Q: The target is a DUF4176 domain-containing protein from Bombilactobacillus thymidiniphilus: MNDTILPIGSIVTLQQSTAVPVMIINRTPLYYEKDKCLGYVDYSSVLYPEGLDGDGQELYYFNQEDIADILFLGYRDAEELEFENNYDDIKATFKYPKLTIPVADSDTNPEN

The starting nanobody, numbered sequentially rather than by an antibody scheme, is: EVQLVESGGGLVQAGGSLRLSCVASGITIRYDTMAWYRQPPGNERDWVATIEGGLTYYADSVKGRFTVSRDNAKNTLYLQMNSLEPEDTATYYCWDFFFDIWGQGTLVTVSS

Folding the sequences together gives this model.
Amino acid sequence: MNDTILPIGSIVTLQQSTAVPVMIINRTPLYYEKDKCLGYVDYSSVLYPEGLDGDGQELYYFNQEDIADILFLGYRDAEELEFENNYDDIKATFKYPKLTIPVADSDTNPEN
Amino acid sequence: EVQLVESGGGLVQAGGSLRLSCVASGITIRYDTMAWYRQPPGNERDWVATIEGGLTYYADSVKGRFTVSRDNAKNTLYLQMNSLEPEDTATYYCWDFFFDIWGQGTLVTVSS
Repeated sequence: MNDTILPIGSIVTLQQSTAVPVMIINRTPLYYEKDKCLGYVDYSSVLYPEGLDGDGQELYYFNQEDIADILFLGYRDAEELEFENNYDDIKATFKYPKLTIPVADSDTNPEN
Repeated sequence: EVQLVESGGGLVQAGGSLRLSCVASGITIRYDTMAWYRQPPGNERDWVATIEGGLTYYADSVKGRFTVSRDNAKNTLYLQMNSLEPEDTATYYCWDFFFDIWGQGTLVTVSS
């Protein structure tokens, strides 16, 4: 299953040039602008091992195609495995578009 | 069959509180992203609050007054509304991201 959604707690590196890995904390996060949902991405994450950075608001967003290496696969119980096995069918029902993260900005600092 | 059923609306004085419930069936809300929207009379449906894993997000107009939560064991989404204002008068809708299902709505009327 080459594009299987990763469990919460997985640690990965991103294809951009950063050396700092990230830990997945949410899947299918929605992206809002001015109270309007614009779409989703595959993951939100925090820096590993620092955890939440800044004032506790800094999350790093990325998609499956942005992953370079999987360093650690998160815990999966039976319910998690069932979700992962059903995910492609669930994803087929999504109404909102998947947003892309430009490769040059894949580990973009939340601050401009 | 996937259904979302809201309840808990009613007439309340300004400054009062209400708790809305949304019981889901046919889906498991634990892995989903769930949200509350509202439609004021004669207006478009506006986003109110989202719960995404353990993270909660709120429209600016309700921050500090409304709290979204869920009980995964009861498959139920909640909206606790405190310090209600006449501008909060609307039909409140429960929504899920995965299947884009809406509840029937529950009317909240806040009188001055």

A: The structures and binding effects here are all computed estimates that only experiments could confirm.

Q: Is E52P likely to hurt the interaction with the target?

A: No, it is predicted to help, and it becomes the best design so far. In CDR2, Glu52 hydrogen-bonds with target Asn26 and Leu30 and touches Pro29, whereas proline simply rests against Asn26. Elsewhere, binder Tyr31 and Thr33 gain hydrogen bonds to the target backbone at Glu80 and Thr28, and binder Trp47 gains one to target Tyr32. Proline's rigid ring may settle the loop in a shape that allows these bonds.

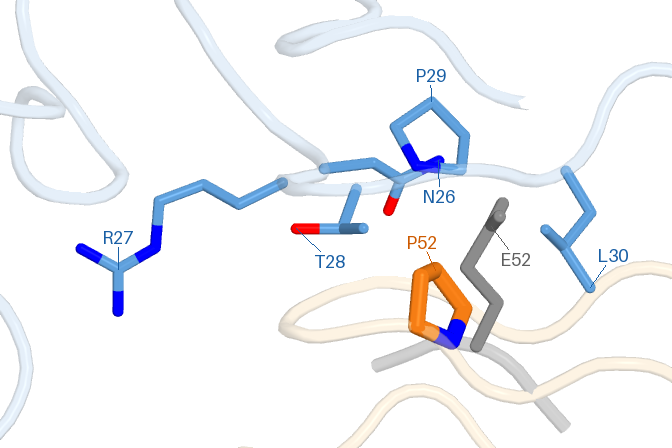
E52P, with the old side chain in gray, the new one in orange and target residues Asn26 to Leu30 in blue. Here and below, any dashes link polar atoms that lie close in one sampled model; the discussion ignores those that don't recur across predictions.

Q: Is Y57F/D100R likely to strengthen binding?

A: No, predicted binding is far weaker, with no reliable placement on the target. Tyr57 in CDR2 only grazes the surface, but Asp100 in CDR3 forms a salt bridge with target Lys95. Arginine would put two positive charges together, a plausible cause, though the mutations are not separated.

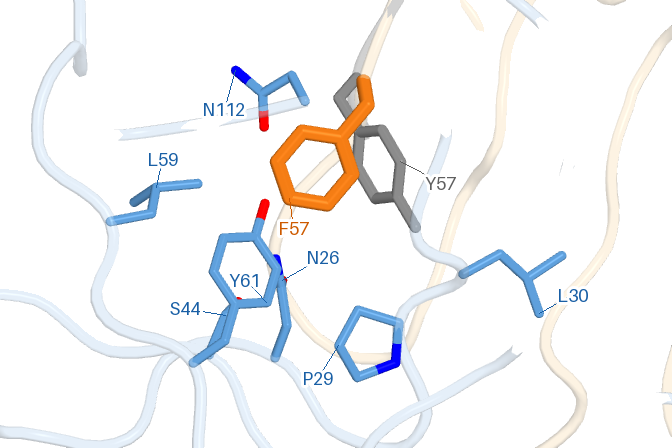
Y57F, overlaid on the earlier pose, near target Asn26, Pro29 and Leu30.

Q: Does R30L/W95Y leave binding intact?

A: No, it severely impairs modelled binding, and the complex becomes uncertain. Leucine cannot keep the salt bridge from CDR1's Arg30 to target Glu79. In CDR3, tyrosine offers a smaller ring than Trp95, which lies against target Leu30 and Tyr96. Either loss could matter.

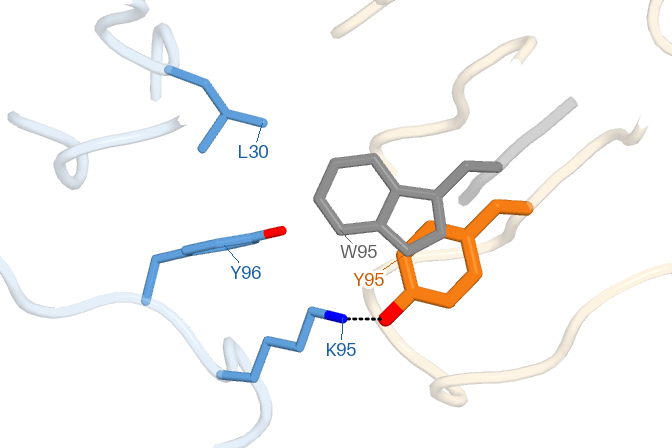
W95Y beside target Leu30, Lys95 and Tyr96.

Q: What is the verdict on Y31N/T50W: a help, a hindrance or neither?

A: A large predicted hindrance, leaving no trustworthy structure. Binder Tyr31 lies against Glu79 and Phe83 on a target helix and bonds to the Glu80 backbone, a reach asparagine probably lacks. Binder Thr50 fits against target Leu30 and hydrogen-bonds to Tyr32, where tryptophan may be too bulky.

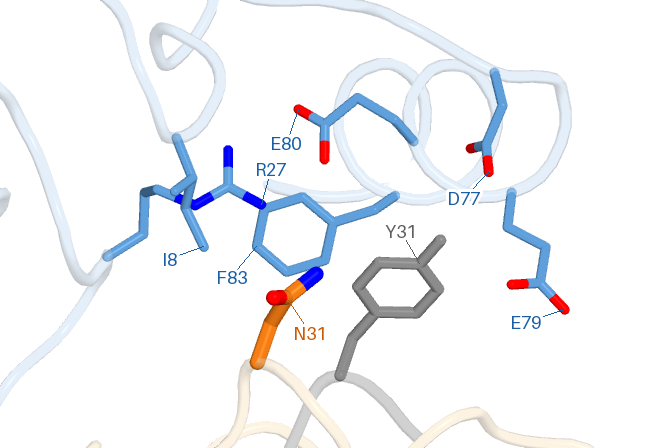
Y31N near target Glu79, Glu80 and Phe83.

Q: Is F97Y likely to hurt the interaction?

A: Yes, it is predicted to hurt badly, and no dependable binding arrangement emerges. Phe97 in CDR3 nestles among target Thr28, Leu30, Tyr40, Phe94 and Tyr96. Tyrosine adds only a hydroxyl, which suggests that this largely hydrophobic pocket lacks either room or a hydrogen-bond partner for it.

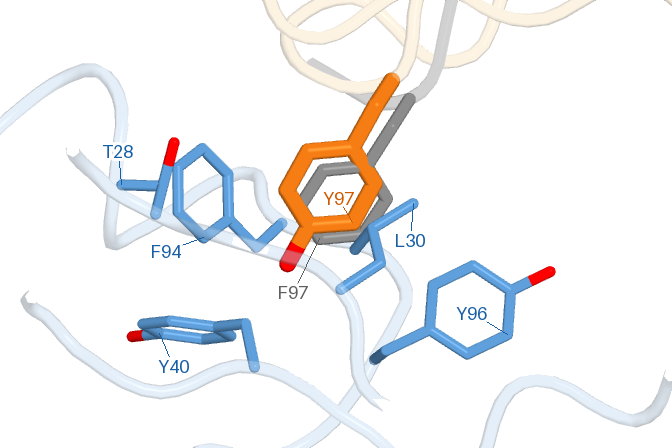
F97Y among target Leu30, Tyr40, Phe94 and Tyr96.

Q: Is F98L likely to strengthen binding?

A: No, it is expected to weaken it. Phe98 in CDR3 spans target Thr28, Phe83, Ile90 and Phe94. Leucine reaches only Ile90 and Phe94, and binder Phe97 also loses touch with target Thr28. The site seems to need the ring's breadth as well as its hydrophobicity.

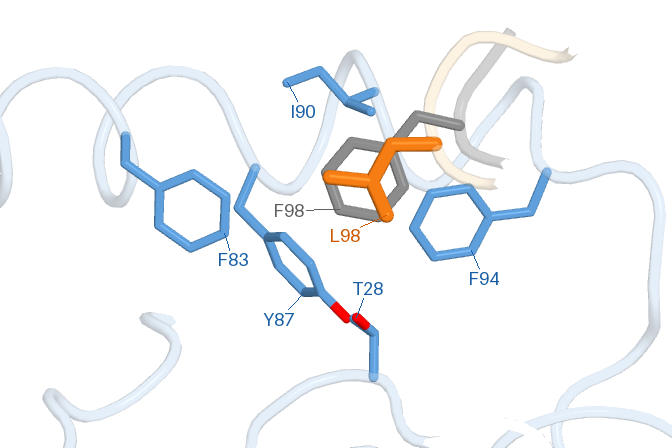
F98L with target Thr28, Phe83, Ile90 and Phe94.

Q: Does T33D leave binding intact?

A: No, it impairs predicted binding. Thr33 in CDR1 bonds to the backbone of target Thr28 and touches Leu30. Aspartate still contacts both and hydrogen-bonds to Thr28, but binder Phe97 loses its contact with that residue. Placing a charge beside a hydrophobic patch may also be costly.

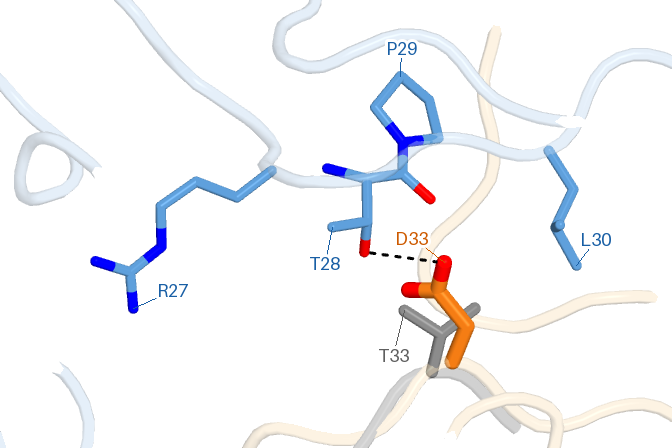
T33D beside target Thr28 and Leu30.

Q: Is L55N/F99Y a help, a hindrance or neither?

A: A predicted help, and both join E52P in the best design so far. In CDR2, Leu55 contacts target Ile25 and Asn26, while Asn55 instead lies along the target strand at Tyr31 and Tyr32, bonding to the latter's backbone. In CDR3, Tyr99 reaches target Ile90, where Phe99 has no lasting contact. Binder Tyr37 and Gly54 gain hydrogen bonds to target Tyr32 and Tyr61, though binder Thr50 loses its bond to Tyr32. An amide suits an exposed strand backbone, but neither mutation can be credited alone.

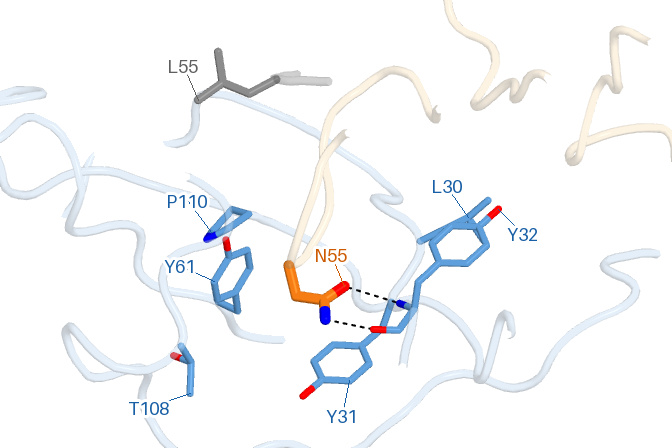
L55N, with the old binder overlaid on the new pose, near target Tyr31, Tyr32 and Tyr61.

Q: Is A35I/T50Y likely to hurt the interaction?

A: Yes, the predicted harm is large, and the nanobody has no clear docking position. Binder Ala35 skims target Tyr32, and binder Thr50 sits against it. Both replacements are bigger, so crowding around that ring is a reasonable guess.

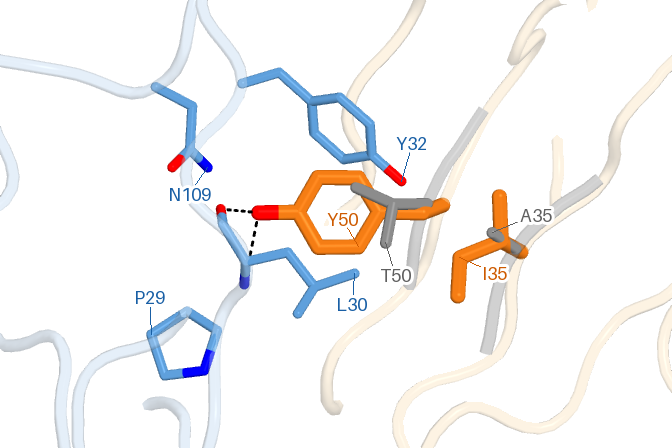
A35I/T50Y near target Leu30 and Tyr32.

Q: Is Y31F/D100E likely to strengthen binding?

A: No, computed binding falls sharply, without a credible complex. Phenylalanine keeps binder Tyr31's ring but removes the hydroxyl that bonds to the backbone of target Glu80. Glutamate preserves the charge of binder Asp100, now only brushing target Lys95. The lost bond is the likelier cause, though that is unproven.

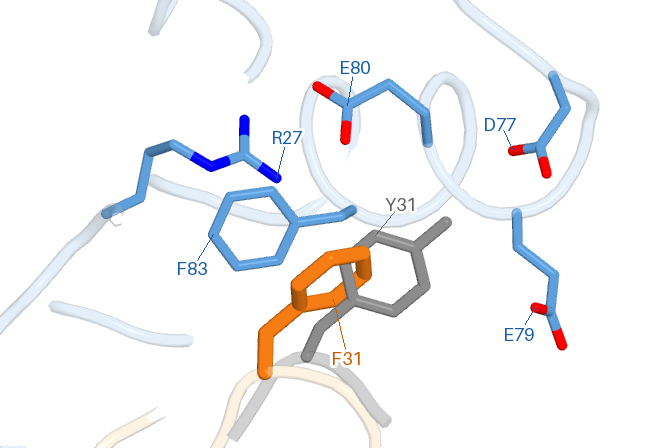
Y31F beside target Glu79, Glu80 and Phe83.

Q: Does T33S/D100W leave binding intact?

A: No, predicted binding suffers greatly, and its geometry is unresolved. Serine retains a hydroxyl like the one binder Thr33 offers target Thr28. Tryptophan at binder position 100 replaces a small acid near target Lys95 with a bulky neutral ring, which looks the more disruptive change.

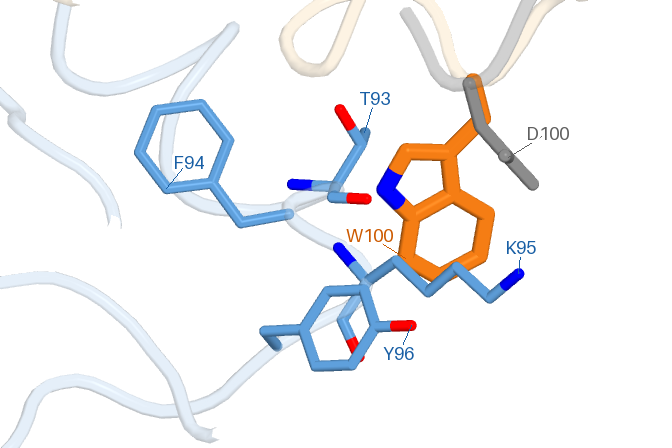
D100W, overlaid on the earlier pose, near target Thr93 to Tyr96.

Q: What is the verdict on D100N: a help, a hindrance or neither?

A: Neither, really: predicted binding is about the same, so Asp100 stays. Asparagine rests against target Lys95. Binder Asn55 gains a backbone hydrogen bond to target Tyr61, while binder Tyr37 loses its bond to target Tyr32. The negative charge appears dispensable when size and polarity are preserved.

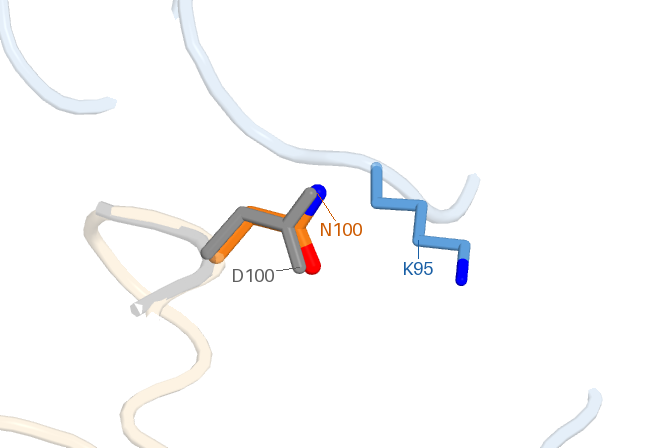
D100N beside target Lys95.

Q: Is N55I/F98L likely to hurt the interaction?

A: Yes, it is predicted to hurt considerably. Binder Ile55 gives up asparagine's hold on target Tyr31 and Tyr32, backbone bond included, and merely brushes Gln57. Binder Leu98 again misses target Thr28 and Phe83. F98L is already unfavorable alone, and losing the strand contact probably compounds it.

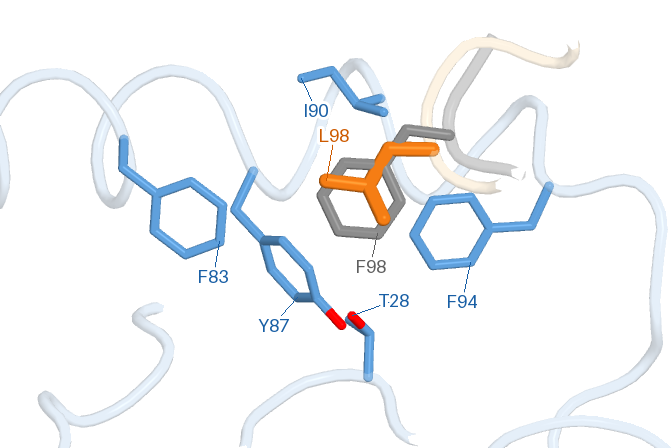
F98L among target Thr28, Phe83, Ile90 and Phe94.

Q: Is T56M/F97I likely to strengthen binding?

A: No, modelled binding is much weaker. Met56 in CDR2 meets target Tyr32 more fully than threonine does, but binder Ile97 only grazes target Leu30, Phe94 and Tyr96. Binder Asp60 also comes close to the similarly charged target Asp35. The underfilled pocket is the leading suspect, although the pair changes together.

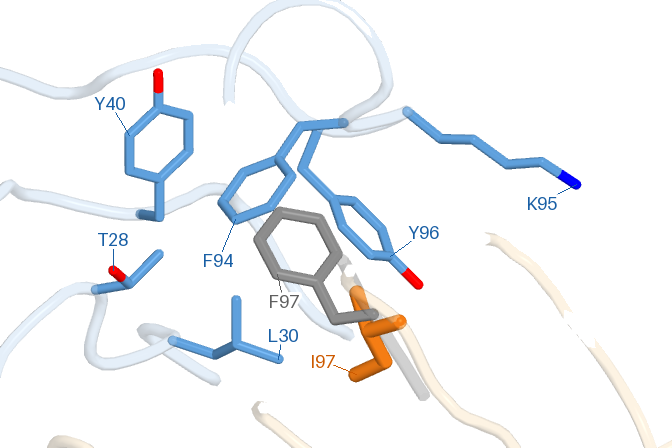
F97I with target Leu30, Tyr40, Phe94 and Tyr96.

Q: Does P52F leave binding intact?

A: No, it greatly impairs predicted binding, and no convincing fit remains. Binder Pro52 sits compactly against target Asn26. Phenylalanine adds bulk and frees the backbone, and either could disturb CDR2.

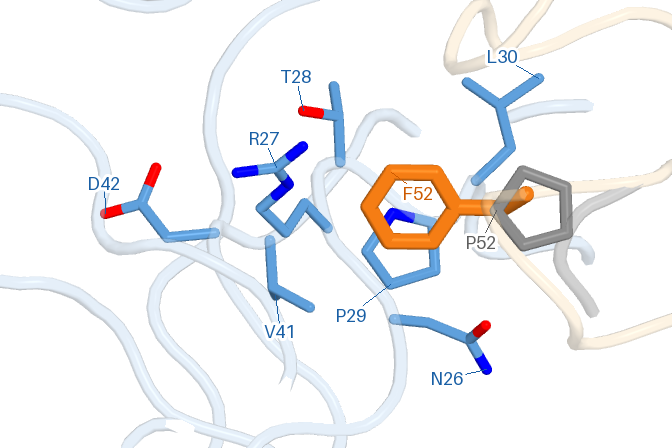
P52F, overlaid on the earlier pose, near target Asn26 to Leu30.

Q: Is T33S/Y57T a help, a hindrance or neither?

A: A predicted help, so this variant becomes the best design so far. Binder Ser33 keeps threonine's bond to the backbone of target Thr28 and its contact with Leu30. Binder Tyr57 hardly reaches target Asn26, and Thr57 has no consistent partner, so the contacts do not explain the gain. Serine's acceptability here does point to tryptophan as the problem in T33S/D100W.

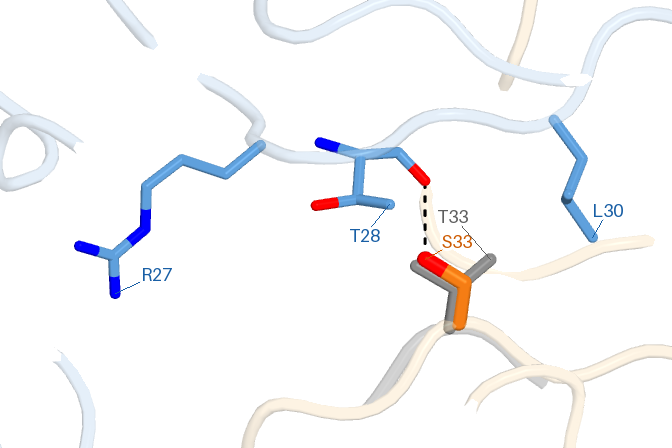
T33S beside target Arg27, Thr28 and Leu30.

Q: Which design comes out best overall?

A: The one carrying T33S/E52P/L55N/Y57T/F99Y, with a confidently modelled interface and far better predicted binding than the start: EVQLVESGGGLVQAGGSLRLSCVASGITIRYDSMAWYRQPPGNERDWVATIPGGNTTYADSVKGRFTVSRDNAKNTLYLQMNSLEPEDTATYYCWDFFYDIWGQGTLVTVSS

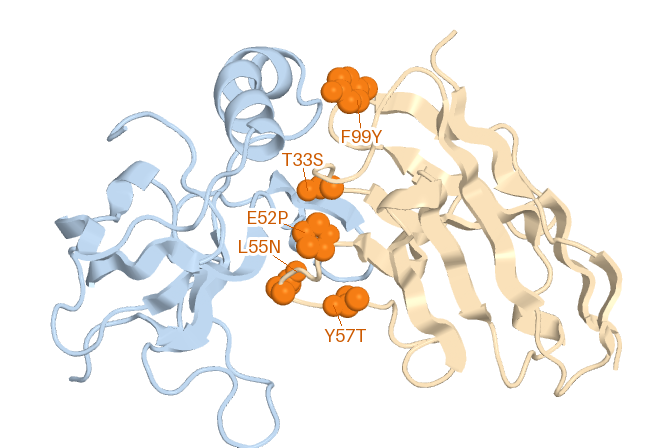
The whole complex, with the target pale blue, the binder pale orange and the side chains of T33S/E52P/L55N/Y57T/F99Y as orange spheres.

Q: What does this target want from a binder?

A: The predictions favor phenylalanines at binder positions 97 and 98, filling the hydrophobic surface formed by target Leu30, Tyr40, Phe83, Ile90, Phe94 and Tyr96, with binder Trp95 alongside. In CDR1, they favor Arg30 pairing with target Glu79, Tyr31 bonding to the helix backbone, and a small hydroxyl side chain at 33 for target Thr28. In CDR2, they favor compact, rigid Pro52 and an amide at 55 for the backbone of target Tyr32. Binder position 100 accepts aspartate or asparagine near target Lys95.

They disfavor a hydroxyl on the ring at binder position 97, leucine at 98, an acid at 33 and a large ring at 52. On the less direct evidence of paired mutations, they also disfavor an aliphatic residue at 97 or 55, bulk at 50, replacing Tyr31, and a large or positive side chain at 100.